Nanobody mutations at a helical site on a bacterial outer membrane lipoprotein-sorting protein

The site on this bacterial outer membrane lipoprotein-sorting protein is chemically mixed. Its helices and adjoining loops expose tyrosine rings and aliphatic side chains next to serine, asparagine and lysine, so a binder must cover nonpolar surface without leaving polar groups buried and unpaired. All structures and binding outcomes here are computed, and none has been checked by experiment.

Target sequence: MELNEIMNELKSLGTERTKKIYISNGAKEPVFGVTISAMKPIFKKIKYNQPLAEQLYATGNYDAMYLAGMIAKKN

Starting nanobody: QVQLVESGGGLVQAGGSLRLSCAASGFTDPPIITAWYRQAPGKEREWVAAIDELTGSTKYADSVKGRFTISRDNAKNTVYLQMNSLKPEDTAVYYCYVFASDEYWGQGTQVTVSA

Computed backbone of the complex, before any changes:
């Protein structure tokens, strides 16, 4: 998956309920509001990919940065 | 089954200290956010402090900055709230809160600060 595809999927998976939870607990915009459960299928598709993790982190989006942390880890 | 168990509440004189503990168990997804909230009688529940499990970053309400510290002991799966320089206005029930795939609340622990 390319960066744009991932960002679009994260946006579609976000909910206002989860976004409000994150912001209420100190997260800063931009936030889509994606749960770990919703991210798991994306992680299974892209697995570990350090260059993509760096791109996701650089977006500054809270959910993208969390996904970056998941895909940066090695077995 | 998810469980959050608070402890460490009690009665203390103004200027005193207490440390609250929240022991978490039964999570299938790792927590994203662990936080402390409090509710005084007749008031809305208010956010106090949070730790972001992704970054380890800590955040505090303005009313407690410099006095309260949130921390985590990963080995014990326990989050603490160290409360120093307590004031009567800190009197409330303090609740542990965790967000993973859903919100979870502890039962609360009473903190009473006397003048």
């Amino acid at each position: 998956m390319e960066l744009n595809e991932i960002m679009n999927e994260l946006k579609s998976l976000g909910t206002e309920r989860t976004k409000k939870i994150y912001i209420s607990n100190g997260a800063k915009e931009p936030v889509f509001g994606v749960t770990i459960s919703a991210m798991k299928p994306i992680f299974k598709k892209i697995k570990y990919n350090q260059p993509l993790a760096e791109q996701l982190y650089a977006t500054g989006n809270y959910d993208a940065m969390y996904l970056a942390g998941m895909i940066a880890k090695k077995n | 089954q998810v469980q959050l168990v608070e402890s460490g509440g009690g009665l203390v004189q103004a200027g005193g200290s207490l440390r609250l503990s929240c022991a978490a168990s039964g999570f299938t997804d790792p927590p994203i956010i662990t936080a402390w909230y409090r509710q005084a009688p007749g008031k809305e529940r208010e956010w106090v402090a949070a730790i972001d499990e992704l970054t380890g970053s800590t955040k505090y309400a303005d009313s407690v900055k410099g006095r309260f510290t949130i921390s985590r002991d990963n080995a014990k799966n326990t989050v603490y709230l160290q409360m120093n320089s307590l004031k009567p206005e800190d009197t409330a029930v303090y609740y542990c809160y965790v967000f993973a795939s859903d919100e979870y609340w502890g039962q609360g622990t009473q903190v009473t600060v006397s003048a």

Residues are numbered sequentially along each chain, not by an antibody scheme. All mutations are in the nanobody, and target residues are labelled as such. Each variant is built on and compared with the baseline, the best design so far.

1. I32L+A50P alters I32 in CDR1, which rests against target Y22 and I36, and A50 in CDR2, which lies against target N25. Computed binding goes down, and the baseline stays. No reliable complex emerges. Leucine's different branching may fit poorly, or proline may disturb the strand beneath CDR2.

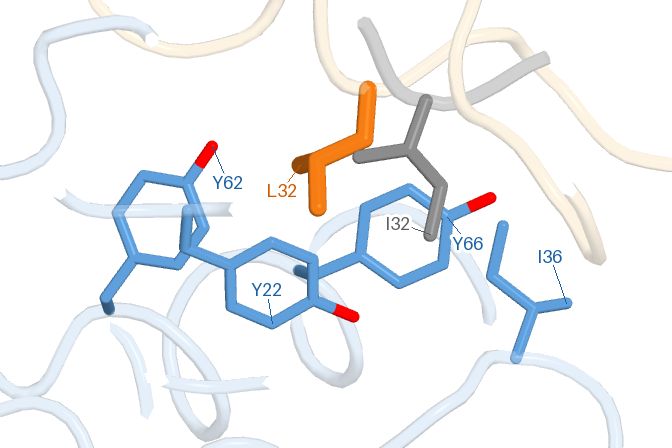
I32L is shown with target Y22, I36, Y62 and Y66, with the old side chain gray, the new one orange and target residues blue. The close-ups each come from a single predicted structure, whose polar contacts are dashed; a bond that most other predictions lack is treated as absent in the text.

2. I33Y+D52W replaces CDR1's I33, in contact with target Y22 and N25, and CDR2's D52, hydrogen-bonded to target Y62. Predicted affinity is lower. The binder's position becomes uncertain, perhaps because the aromatic rings need more room than the interface offers.

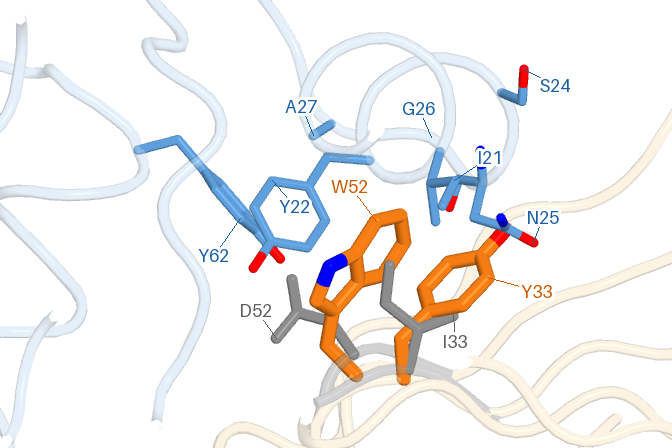
I33Y+D52W is laid onto the baseline pose beside target Y22, N25 and Y62.

3. K59E+F99I+S101N+D102S changes K59 in CDR2, which lies against target G26, and much of CDR3. There, F99 covers target T18, I21 and Y22, S101 hydrogen-bonds to target S37, and D102 forms a salt bridge with target R17. The result is a predicted loss. Without a dependable structure, the cost cannot be assigned to any one mutation.

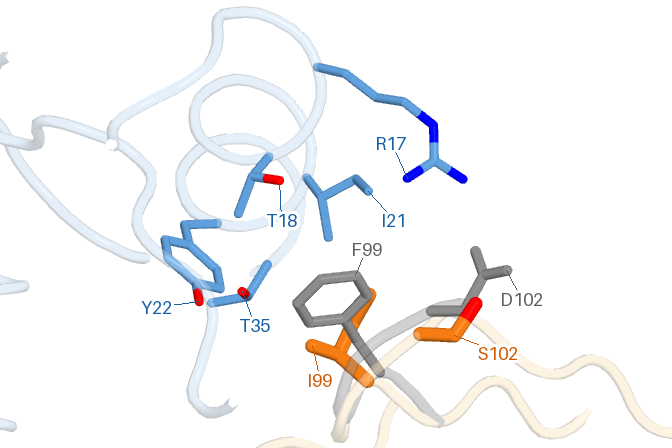
F99I and D102S are superimposed on the baseline pose near target R17, T18, I21 and Y22.

4. F99G+D102E removes the ring covering target T18, I21 and Y22 and lengthens the acid paired with target R17. The pair is predicted to weaken binding. Docking is unresolved. Since glutamate keeps the charge, the likelier cause is glycine, which offers no side chain and can loosen the loop.

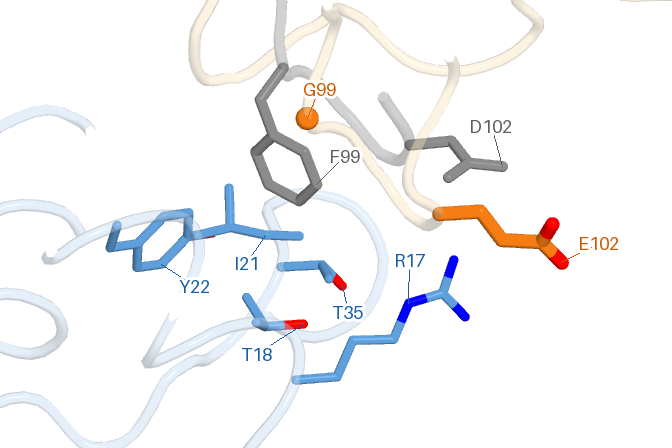
F99G+D102E appears with target R17, T18, I21, Y22 and T35.

5. F99Q+S101Y exchanges the same ring for an amide, and the serine bonded to target S37 for an aromatic residue. Computed binding falls, with no trustworthy placement of the binder. Glutamine may be too polar for the surface around target I21, and tyrosine too large for the serine's place.

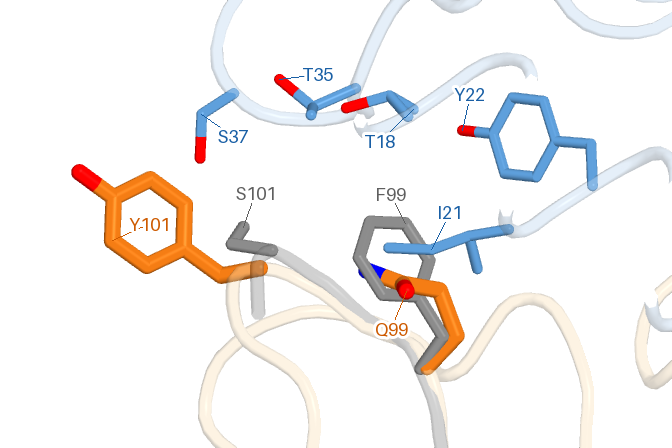
F99Q+S101Y is overlaid on the baseline pose with target T18, I21, Y22 and S37.

6. F99L+D102S puts an aliphatic side chain in place of the ring on target T18, I21 and Y22, and removes the charge facing target R17. Predicted affinity drops, and the starting design remains the baseline. The complex is poorly defined. Reducing packing and charge pairing together may leave CDR3 too little hold.

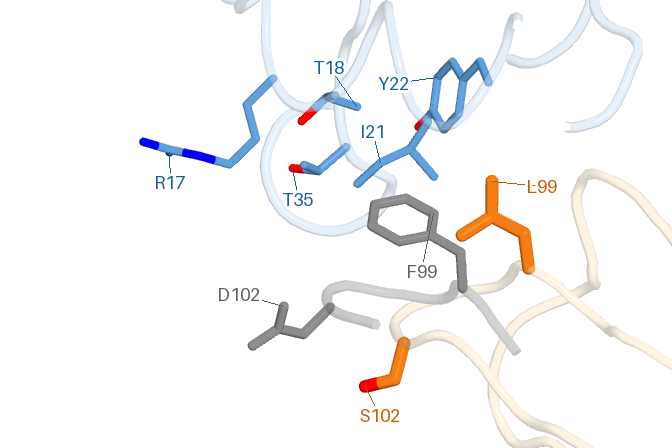
F99L+D102S is drawn beside target R17, T18, I21 and Y22.

7. E53S+Y97F changes E53 in CDR2, which has no stable target contact, and Y97 in CDR3, which grazes target I21 and N25. Computed binding goes up, and this variant becomes the baseline. F97 settles against target I21, while S53 brushes target Y66. Nearby, F99 reaches target T35 and S101 adds a hydrogen bond to the backbone of target S37. CDR3 appears better seated, though either mutation could supply the gain.

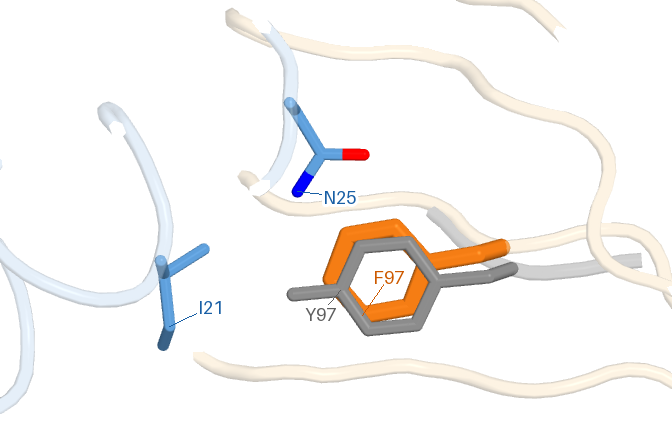
Y97F is shown with target I21 and N25.

8. I32L+I33E+F97P+D102Q alters I32 (against target Y22, I36 and Y66), I33 (target Y22 and N25), F97 (target I21) and D102 (paired with target R17). A large predicted loss follows. No credible pose is found. Burying a carboxylate beside target Y22 and putting proline into a strand are both plausible costs.

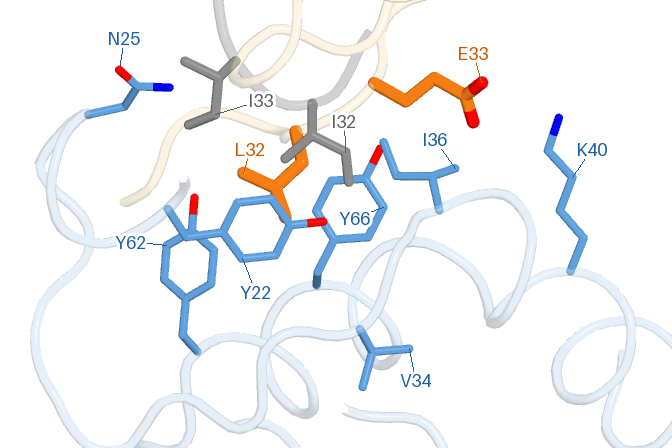
I32L and I33E appear among target Y22, N25, I36, Y62 and Y66.

9. I33L+T55N+K59P+S101D changes I33 (against target Y22 and N25), T55 in CDR2 (no lasting contact), K59 (against target G26) and S101 (hydrogen-bonded to target S37). Predicted affinity is higher, and all four mutations enter the baseline. D101 keeps the serine's bonds and adds one to the backbone of target I36. L33 and P59 retain their predecessors' contacts, and N55 skims target Y57 and M65. The binder's P30 trades packing on target I36 for a backbone hydrogen bond to target Y66, and L54 gains target Y62. Framework W47 loses its hydrogen bond to target N25, and F99 leaves target T35. Aspartate is well suited to accepting bonds from backbone amides, which may explain the gain, although it is not tested alone.

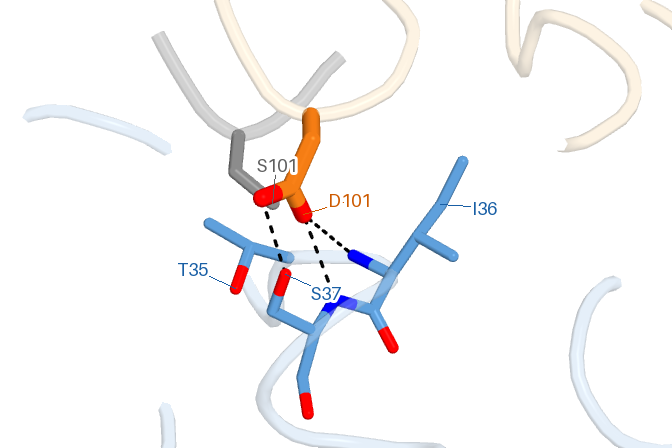
S101D is shown with target T35, I36 and S37.

10. P59K+F99Y+A100S+D101L restores lysine by target G26 and adds hydroxyls to F99, on target T18, I21 and Y22, and to A100, which just reaches target I36. It also replaces the aspartate bonded to target I36 and S37. Computed binding goes down sharply. The pose is uncertain, and leucine's inability to reproduce the aspartate's hydrogen bonds is one likely reason.

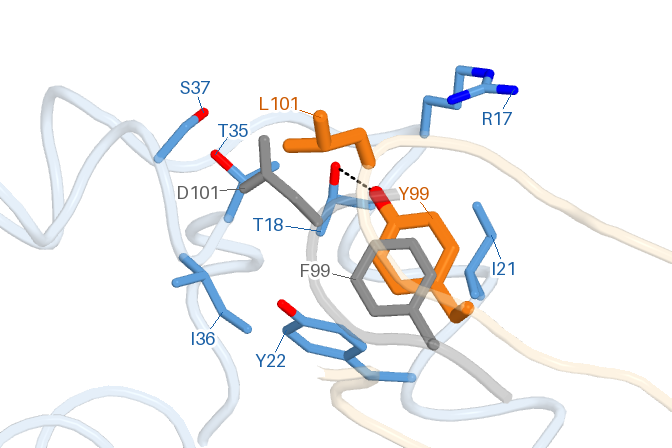
F99Y and D101L are drawn with target T18, I21, Y22, I36 and S37.

11. N55T+F99L replaces the asparagine skimming target Y57 and M65 and the ring covering target T18, I21 and Y22. The variant is predicted to weaken binding and is set aside. L99 holds target I21 and Y22 but not T18, and T55 only grazes target Y62 and M65. D52 regains its hydrogen bond to target Y62, but L33, L54 and P59 lose contact with target Y22, M65 and G26, respectively. Thinner packing across the interface may account for the loss.

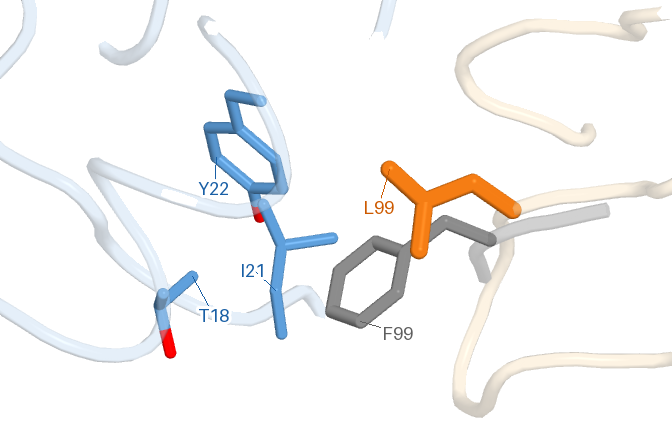
F99L appears beside target T18, I21 and Y22.

12. P31V+L54W changes P31 in CDR1, at the edge of target Y66, and L54 in CDR2, which lies across target Y62, M65 and Y66. Predicted affinity is much lower. W54 keeps target M65 and Y66 but loses Y62, and V31 makes no persistent contact. D52 bonds to target Y62, while P30 loses its backbone bond to target Y66. The bulky indole may fit poorly, or removing proline may relax CDR1's shape.

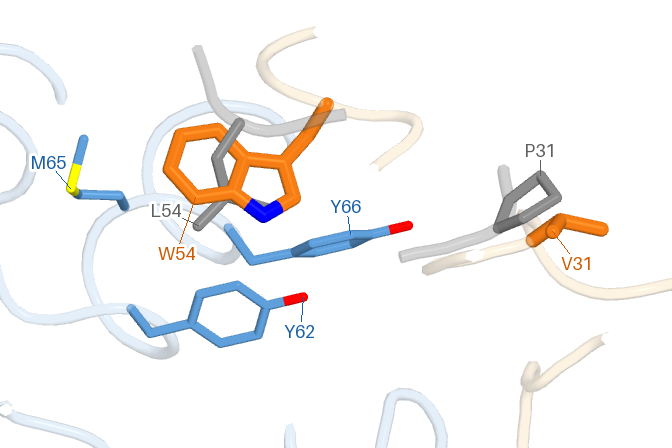
P31V+L54W is shown with target Y62, M65 and Y66.

13. P30N+A50F+D52S+F97L alters P30 (backbone-bonded to target Y66), A50 (beside target N25), D52 (against target Y62) and F97 (on target I21 and N25). The predicted loss is large, and the binder finds no well-defined position. A ring in place of alanine could crowd target N25, though the other mutations may contribute.

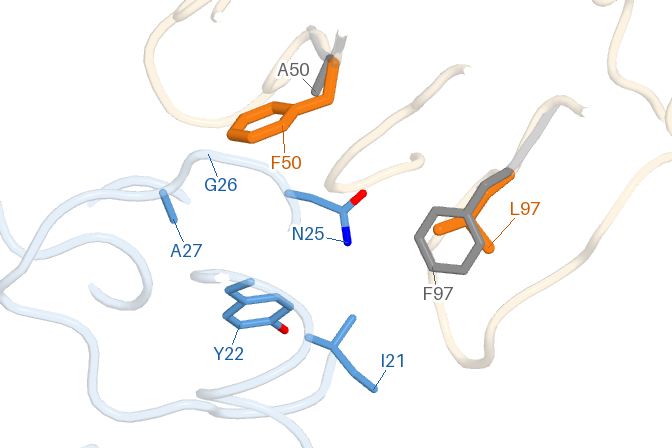
A50F and F97L are laid onto the baseline pose near target I21, Y22, N25 and G26.

14. F97Y+F99L restores the hydroxyl on the ring touching target I21 and N25, and replaces the ring on target T18, I21 and Y22. The pair is predicted to strengthen binding and is carried forward. Y97 lies against target N25, and L99 against target I21 and Y22. L33 loses target Y22, framework Y37 stops packing against target N25, and the salt bridge from D102 to target R17 disappears. These contacts do not explain the gain. Since F99L also occurs in variants 6 and 11, its effect may depend on the accompanying residues.

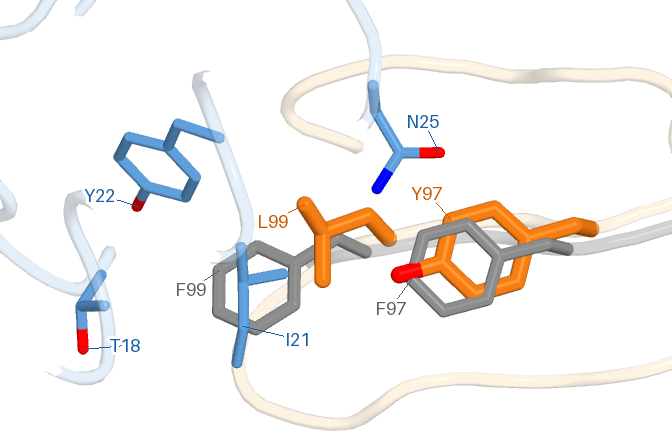
F97Y+F99L is drawn with target T18, I21, Y22 and N25.

15. I32L+Y97I+L99H+D101P changes I32 (amid target Y22, I36, Y62 and Y66), Y97 (on target N25), L99 (on target I21 and Y22) and D101 (bonded to target I36 and S37). Computed binding falls steeply. No reliable complex remains. Proline cannot replace the carboxylate's bonds, and histidine may be too polar here. Every variant carrying I32L lacks a dependable pose, but none isolates it.

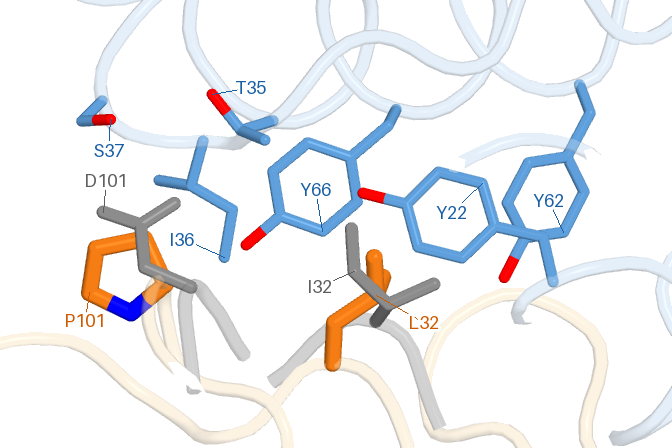
I32L and D101P appear with target Y22, I36, S37, Y62 and Y66.

16. L33I+N55T+P59K+E103Q restores the starting residues at L33 (on target N25), N55 (on target Y57 and M65) and P59 (on target G26), and neutralizes CDR3's E103, which grazes target I21. Predicted affinity is far lower, so the baseline stands. I33 adds target A27, K59 keeps target G26, Q103 meets target I21, and D52 packs against and bonds to target Y62. However, T55 makes only glancing contact and W47 leaves target N25. These modest shifts hardly explain so large a loss, but the result suggests that D101 is not the only useful change from variant 9.

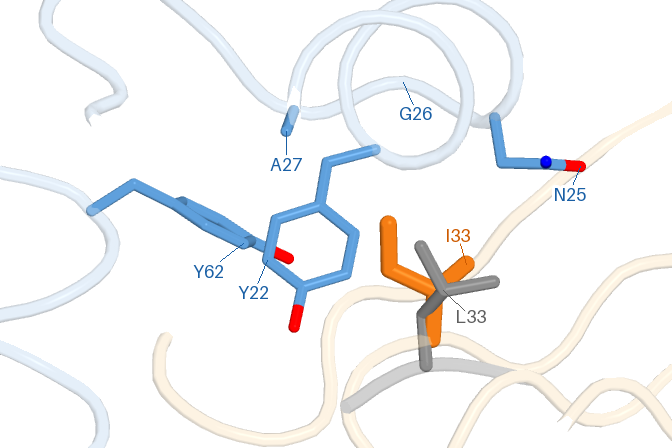
L33I is shown with target Y22, N25, G26, A27 and Y62.

The best design is variant 14, which carries I33L+E53S+T55N+K59P+F99L+S101D relative to the start. Its interface is modelled with confidence, and its predicted affinity is far higher than the starting design's.

Final nanobody: QVQLVESGGGLVQAGGSLRLSCAASGFTDPPILTAWYRQAPGKEREWVAAIDSLNGSTPYADSVKGRFTISRDNAKNTVYLQMNSLKPEDTAVYYCYVLADDEYWGQGTQVTVSA

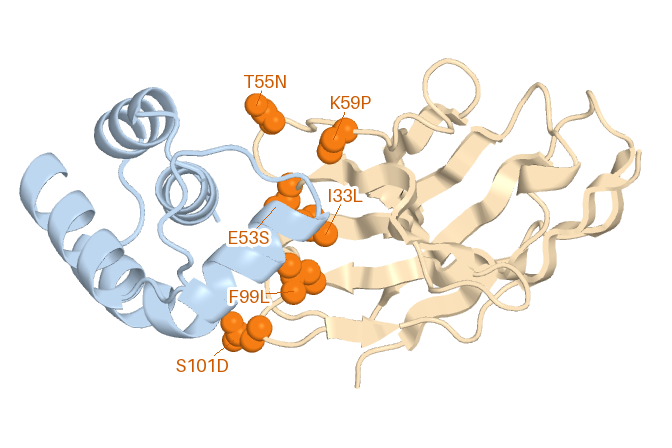
The final complex shows the target in pale blue, the binder in pale orange and the side chains that differ from the start as orange spheres.

For this target, the predictions favor moderately sized nonpolar side chains on the tyrosine-rich surface. I32 sits among target Y22, I36, Y62 and Y66, L54 spans target Y62, M65 and Y66, and leucine or phenylalanine at 99 covers target I21 and Y22. Target N25 is surrounded by L33, W47 and Y97 and hydrogen-bonded by Y37, with P59 against neighbouring target G26.

The favored polar contacts come from short side chains and the backbone. D101 bonds to target I36 and S37, D29 pairs with target K40, and the P30 backbone bonds to target Y66, while N55 rests against target Y57 and M65. The salt bridge to target R17 and the bond from D52 to target Y62 appear dispensable.

The predictions disfavor aromatic bulk at 33, 50, 52 and 54, glycine or polar residues at 99, leucine at 32, replacing the CDR1 prolines, and giving up the aspartate at 101. Because every variant combines mutations, these preferences are inferences from groups of changes.